# Fitting a minibinder to the loops of an archaeal oxidoreductase

A tyrosine flanked by two serines stands out on a loop of this target, an archaeal NAD(P)H-dependent oxidoreductase. A 77-residue minibinder started out against that loop and its neighbors. The structures and binding outcomes here all came from computer prediction, and none was measured.

Target: MASILIIAASDGNNLKLAEIIKEKGEEMGNQMSILDLCAVDFPLFTNARAKATETLEGLSEVMAQMAAVDSWFVVAPEYNGSFPSILNNTIAWLSREGDDFRDLFNSRKVGLGTHSGSDGIYVIVAMRQLFSYLGCNVLGRTLRTSYSKPANPDTIVAMLGELEK

Starting binder: GITLAELDKAAEEAFAEFGQDEAFERFLSIQGDVDEKEYLEALIRFLERQLKKSTDPEQKKQLRVLIEQAKEILAQV

A model of the two together, with the target as the first chain:
């Protein structure tokens, strides 16, 4: 039994994909939860706004949720060859908390997935670069889906099996 | 009728055959999170624009088939 947080960076197909992953992980006996970044909806990060913000509502709760699990499964659409702006924006706010926000990321096991209009290769590469840069251990296997390529349950099970270790 | 997955694959193959796979990829570049209804509506608009621009009778014929198939699926959503 492991605890796995699915982080959804959009509120449409990728939130639906997060629910599919959640259901499969629960069938495998894991504790599954979803962090919907669109529901969190942090304001757009700017240096001026960060300086003017003494306490960002919801930030400590997001950090606590991310820290309370063994691993993450991040799902996001490909927007113009990259990940959605809300993903980077959330991380920007997290990076202003405390002296060493990298403790949240260092050695963290992370799986990557996407529902995209096309093959989703660029968003996977972009997210791999981001999470590896932050110190995460990103799984080699990825979940790439689209309307022409439905989510493969065997891939989900294999990835969740790696996250359980 | 055909499924959305089959239609999407047929459109991909058609645009590759037309030599216009980049145009289809640009259309797809922001469609990753829209629901089926929104996707089909956007796809129909895209295909109709391509039909209007085309001067190749065989290409036009294929585009009309894809549009008809997309509209049939949309009517069931």
């Amino acid at each position: 039994m492991a605890s796995i947080l699915i982080i959804a960076a959009s509120d449409g197909n990728n939130l639906k994909l997060a629910e599919i992953i959640k259901e499969k992980g629960e069938e495998m006996g894991n504790q599954m939860s979803i962090l919907d970044l669109c529901a969190v909806d942090f304001p757009l990060f700017t240096n001026a706004r960060a300086k003017a913000t003494e306490t960002l509502e919801g930030l400590s709760e997001v950090m606590a949720q991310m820290a309370a699990v063994d691993s993450w499964f991040v799902v996001a659409p490909e927007y113009n060859g990259s990940f959605p702006s809300i993903l980077n924006n959330t991380i920007a706010w997290l990076s202003r908390e405390g002296d060493d926000f990298r403790d949240l990321f260092n050695s963290r096991k992370v799986g990557l997935g996407t529902h995209s209009g096309s093959d989703g290769i660029y968003v996977i590469v972009a997210m791999r670069q981001l999470f590896s840069y932050l110190g995460c251990n990103v799984l080699g296997r990825t979940l790439r889906t689209s309307y022409s390529k439905p989510a493969n349950p065997d891939t989900i099970v294999a990835m969740l099996g790696e996250l359980e270790k | 009728g055909i499924t959305l997955a089959e239609l999407d694959k047929a459109a991909e193959e058609a645009f590759a055959e037309f030599g216009q796979d980049e145009a289809f990829e640009r259309f797809l570049s922001i469609q990753g999170d829209v629901d089926e209804k929104e996707y089909l509506e956007a796809l129909i608009r895209f295909l109709e624009r391509q039909l209007k621009k085309s001067t190749d009778p065989e290409q036009k014929k294929q585009l009309r088939v894809l549009i008809e198939q997309a509209k049939e699926i949309l009517a069931q959503v």

Each step changed the template, meaning the best binder so far. Changed positions always belong to the binder.

## Helix 2 and the loop after it

Step 1 changed A to E at position 5, L to F at position 28 and D to R at position 33. A5 had grazed the target's Y147 and S148, L28 had rested on its G117 and S118, and D33 had hydrogen-bonded throughout its S10 to N14 segment. The predicted consequence for complex formation was a large loss, with no reliable placement of the binder. Arginine plausibly could not replace a small carboxylate among backbone amides, but any of the changes could have contributed.

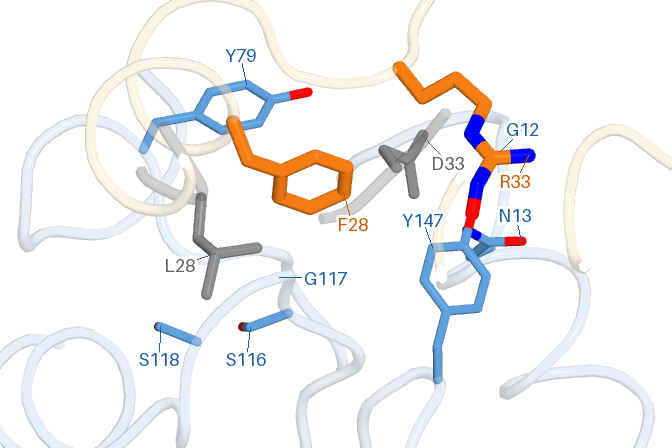
D to R at position 33 and L to F at position 28 near the target's G12, N13, G117 and S118, with old side chains gray, new ones orange and target residues blue. The close-ups each come from a single predicted structure, whose polar contacts are dashed; a bond that most other predictions lack is treated as absent in the text.

Step 2 changed only L to Y at position 28, the helix 2 residue lying on the target's G117 and S118. Predicted affinity came out lower than the template's. The tyrosine kept that packing and hydrogen-bonded to G117's backbone, but the binder's E25 and D33 each lost hydrogen bonding. The ring may have been too bulky, nudging its neighbors aside.

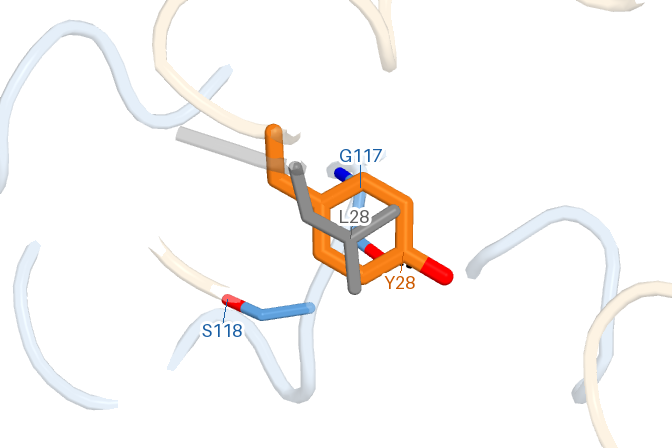
L to Y at position 28, with the target's G117 and S118.

Step 3 changed S to G at position 29 and G to D at position 32. These loop residues had used their backbones to bond to the target's N80 and N13, respectively. The expected effect on affinity was severely detrimental, and the model found no convincing complex. Either change could have upset the loop's shape, since glycine allows backbone angles that other residues resist.

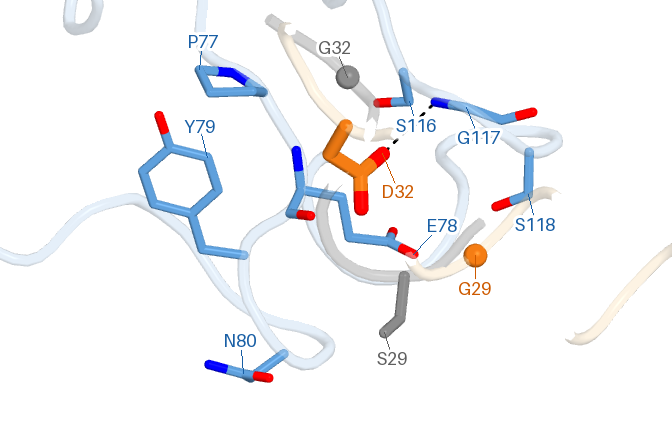
S to G at position 29 and G to D at position 32, near the target's E78, Y79 and N80.

Step 4 changed S to D at position 29, Q to T at position 31 and D to E at position 35. S29 had bonded to the target's N80, Q31 had brushed its G117, and D35 had just reached its K16 and Y147. Expected binding was about on par with the template's, so the changes were dropped. E35 formed a salt bridge with K16, while D29 sat near the target's acidic E78 and T31 made no lasting contact. Attraction and repulsion may have canceled.

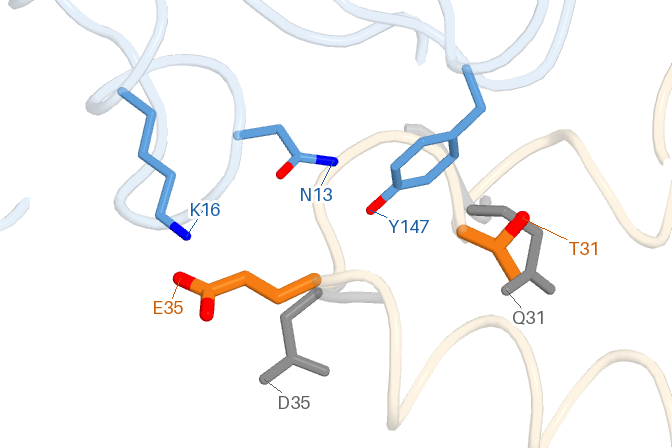
D to E at position 35 and Q to T at position 31, with the target's N13, K16 and Y147.

Step 5 changed E to R at position 25, S to D at position 29 and E to Q at position 41. E25 had hydrogen-bonded to the target's S118, S29 had bonded to its N80, and E41 had lacked a regular partner. Carrying these, the binder improved in predicted binding and became the template. R25 formed salt bridges with the target's E78 and D119 and lay against its Y122. D29 kept the backbone bond and packed against N80, while Q41 stayed clear. Matching the acidic patch with a positive charge was a likely benefit, though this step did not isolate it.

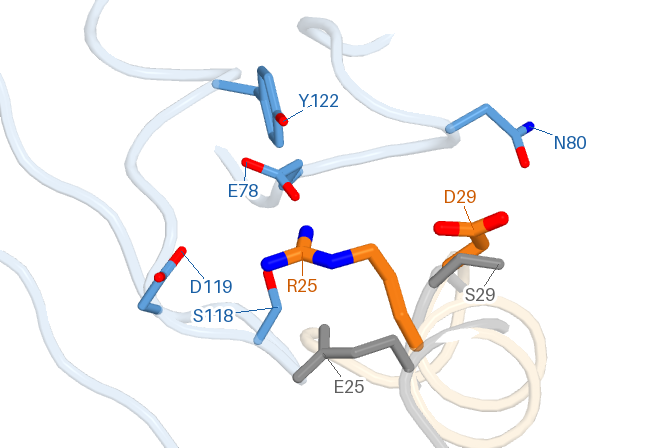
E to R at position 25 and S to D at position 29, with the target's E78, N80, D119 and Y122.

Step 6 changed L to G at position 28 and Q to T at position 31. L28 had covered the target's G117 and S118, and Q31's backbone had bonded to its Y147. The model expected binding to rise, and both changes were kept. G28 only skimmed the target, and T31 retained the backbone bond. Less bulk at position 28 may have let the binder settle closer, although the threonine could also have helped.

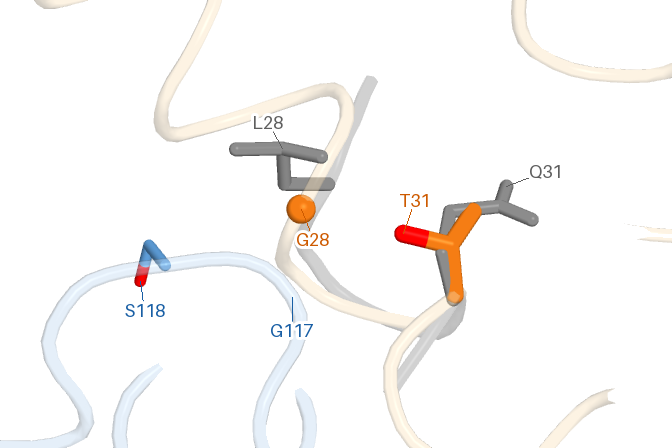
L to G at position 28 and Q to T at position 31, beside the target's G117 and S118.

## Helix 1 and the binder's central loop

Step 7 changed D to A at position 8, where the aspartate had touched the target's Y147 and hydrogen-bonded to its S148. The prediction was a gain in complex formation, giving a new template. A8 still packed against both residues, and the binder's E12 took up hydrogen bonding to S148. Alanine favors helices and costs less to shield from water than a carboxylate, which may explain the gain.

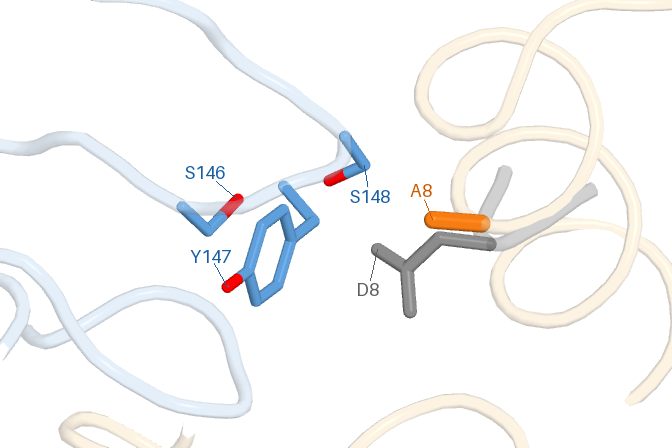
D to A at position 8, against the target's S146, Y147 and S148.

Step 8 changed D back to S at position 29, which had packed against the target's N80 and bonded to its backbone. Affinity was predicted to be lower than the template's. Serine preserved both interactions, so the local contacts offered no explanation. Farther away, the binder's L4 and E36 left the target's Y147, though those contacts came and went between models.

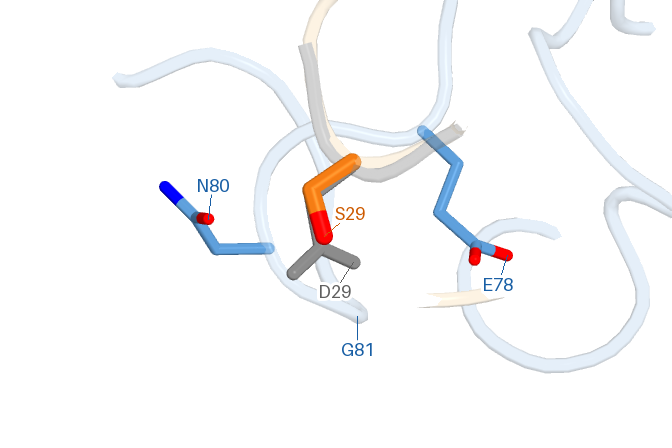
D to S at position 29, with the target's E78, N80 and G81.

Step 9 changed K to N at position 9, D to A at position 29 and T to L at position 31. K9 had grazed the target's S148, D29 had sat against its N80, and T31 had brushed its G117. The computed effect on affinity was detrimental. N9 and L31 remained marginal, A29 kept only the backbone bond, and the binder's R25 lost its bridge to the target's E78. Aspartate at position 29 may have helped hold this region in shape.

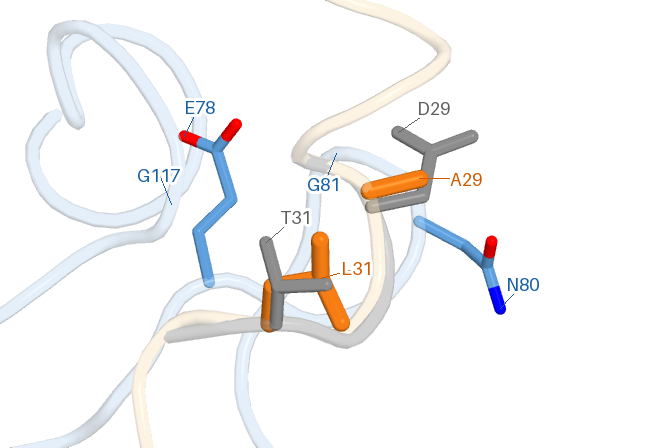
D to A at position 29 and T to L at position 31, near the target's E78, N80 and G117.

Step 10 changed A to V at position 5 and D to N at position 33. A5 had lightly touched the target's Y147, S148 and P150, while D33 had bonded to its S10, N14 and the backbone from D11 to N14. Expected binding was far weaker than the template's. V5 met P150, and N33 kept most of the hydrogen bonds but lost the one to the target's G12. Backbone NH groups suit a negative charge, so neutralizing it was the likelier cause, though valine was not tested separately.

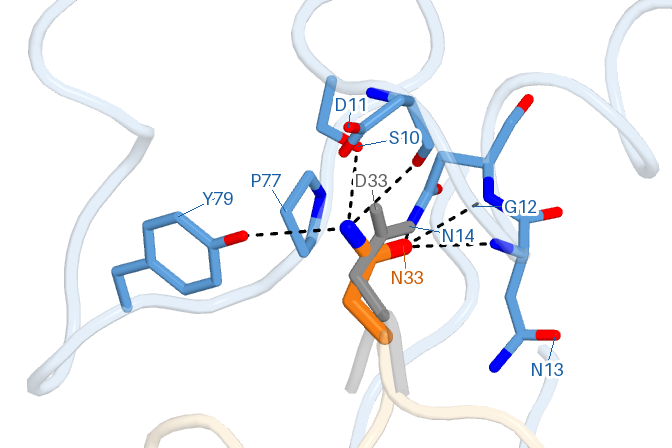
D to N at position 33, with the target's S10, D11, G12, N13 and N14.

Step 11 changed L to W at position 4, which had leaned on the target's Y147. With tryptophan, the binder was impaired in predicted binding. W4 also packed there, but the binder's E36 lost its contacts with that tyrosine. The larger ring perhaps crowded the site.

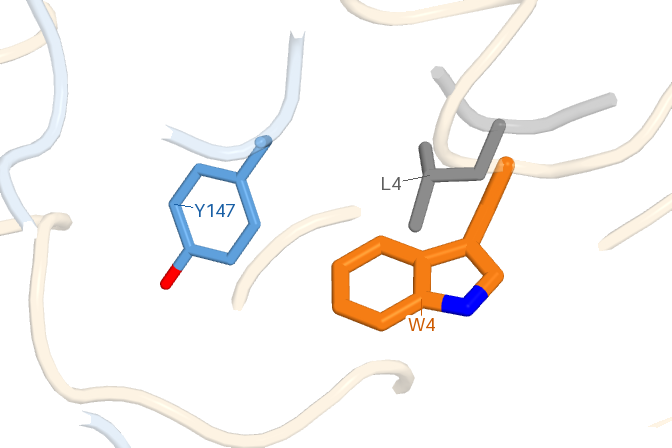
L to W at position 4, beside the target's Y147.

## The target's acidic patch

Step 12 changed E to Q at position 12, R to K at position 25 and E to Q at position 36. E12 had bonded to the target's S148, R25 had engaged its E78, D119 and Y122, and E36 had contacted its Y147. The model expected binding to fall. All those contacts survived, and K25 added a hydrogen bond to the target's S118, leaving the decline unexplained.

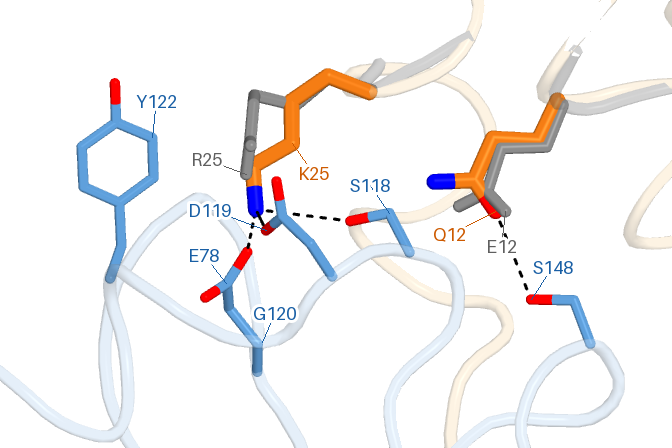
R to K at position 25 and E to Q at position 12, with the target's E78, D119, Y122 and S148.

Step 13 changed only R to D at position 25, the partner of the target's E78, D119 and Y122. A loss in complex formation was predicted. The salt bridges and packing disappeared, and D25 faced the like charge of D119. This supported the inference that the patch favors a long, positive side chain.

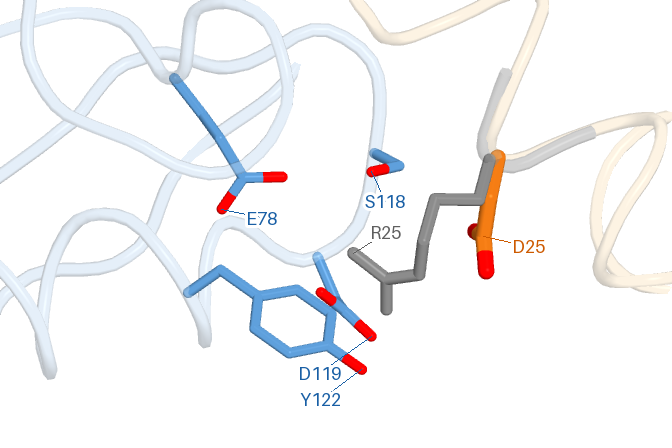
R to D at position 25, with the target's E78, D119 and Y122.

## The target's P150 and the binder's loop

Step 14 changed A to P at position 5, G to N at position 28 and V to L at position 34. A5 had just reached the target's Y147, S148 and P150, G28 had skimmed its E78, G117 and S118, and V34's backbone had bonded to its N13 and Y147. Predicted affinity was higher than the template's, and all three changes were carried forward. P5 packed against P150, N28 rested on G117, and L34 kept the backbone bonds. Modest added packing may have helped, but no single change could be credited.

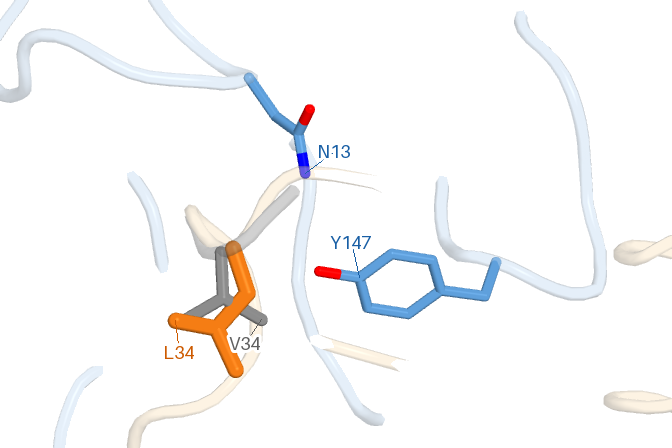
V to L at position 34, with the target's N13 and Y147.

Step 15 changed P to L at position 5, D to H at position 29 and I to H at position 30. P5 had met the target's P150, D29 had sat against its N80, and I30 had grazed its Y79 and N80. The expected effect on affinity was detrimental. L5 touched the target's S148 as well as P150, H29 kept only the backbone bond, and H30 stayed peripheral. Losing the aspartate probably contributed, consistent with step 8.

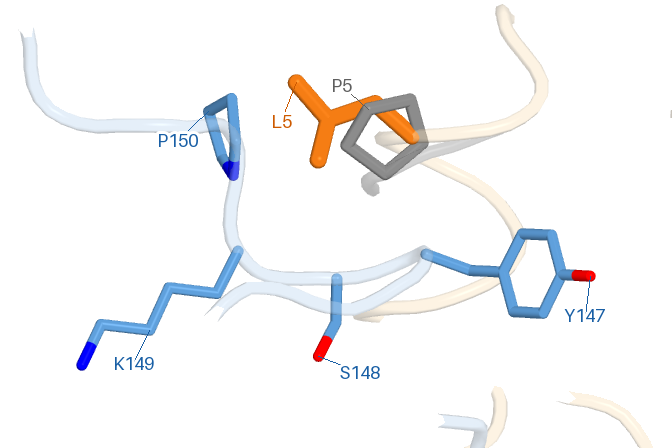
P to L at position 5, near the target's Y147, S148 and P150.

Step 16 changed N to Q at position 28, G to M at position 32 and D to S at position 33. N28 had rested on the target's G117, G32 had bonded to its N13 and H115, and D33 had gripped its S10 to N14 segment. Expected binding was much weaker than the template's. Q28 bonded to G117's backbone, and M32 pressed against the target's E78, Y79, S116 and G117. However, S33 made only glancing contact, and the binder's R25 lost its salt bridges. The loop had probably lost its anchor and shifted.

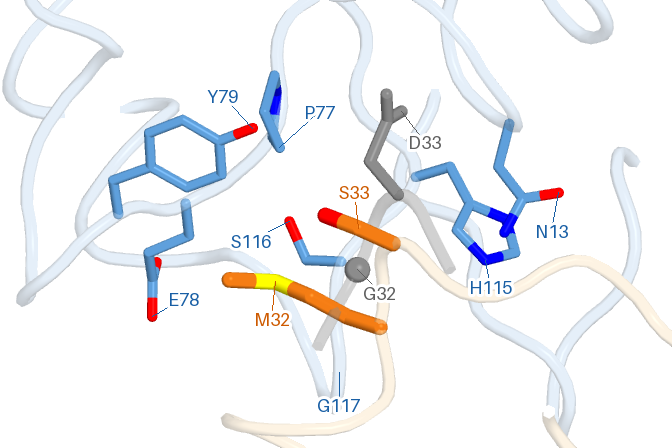
G to M at position 32 and D to S at position 33, with the target's N13, E78, Y79, H115 and G117.

## What the predictions favor at this site

The best design came from step 14 and retained changes from steps 5, 6 and 7. It was confidently modelled, with far better predicted binding than the start.

Final binder: GITLPELAKAAEEAFAEFGQDEAFRRFNDITGDLDEKEYLQALIRFLERQLKKSTDPEQKKQLRVLIEQAKEILAQV

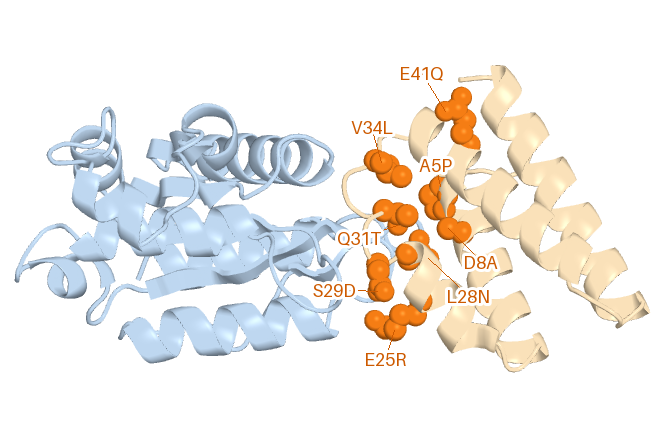
The final complex, with the target pale blue, the binder pale orange and side chains that differ from the start as orange spheres.

The predictions favor a binder loop with D33 nestled into the target's S10 to N14 segment, G32 beside it, and backbone bonds from positions 31 and 34 to the target's Y147. Every variant that replaced G32 or D33 fared far worse, although each carried other changes. Aspartate was also preferred at position 29, against the target's N80.

On helix 2, the models favor a long, positive side chain at position 25, with arginine reaching the target's E78, D119 and Y122. Small residues such as glycine or asparagine appeared to suit position 28, over the target's G117. On helix 1, alanine suited position 8 against the target's Y147 and S148. The binder's E12, P5 and Y39 completed that side, meeting the target's S148, P150 and Y147, respectively.

The predictions argue against an acid at position 25, bulky aromatic rings at positions 4 and 28, and trading the loop's glycine and aspartate for extra packing.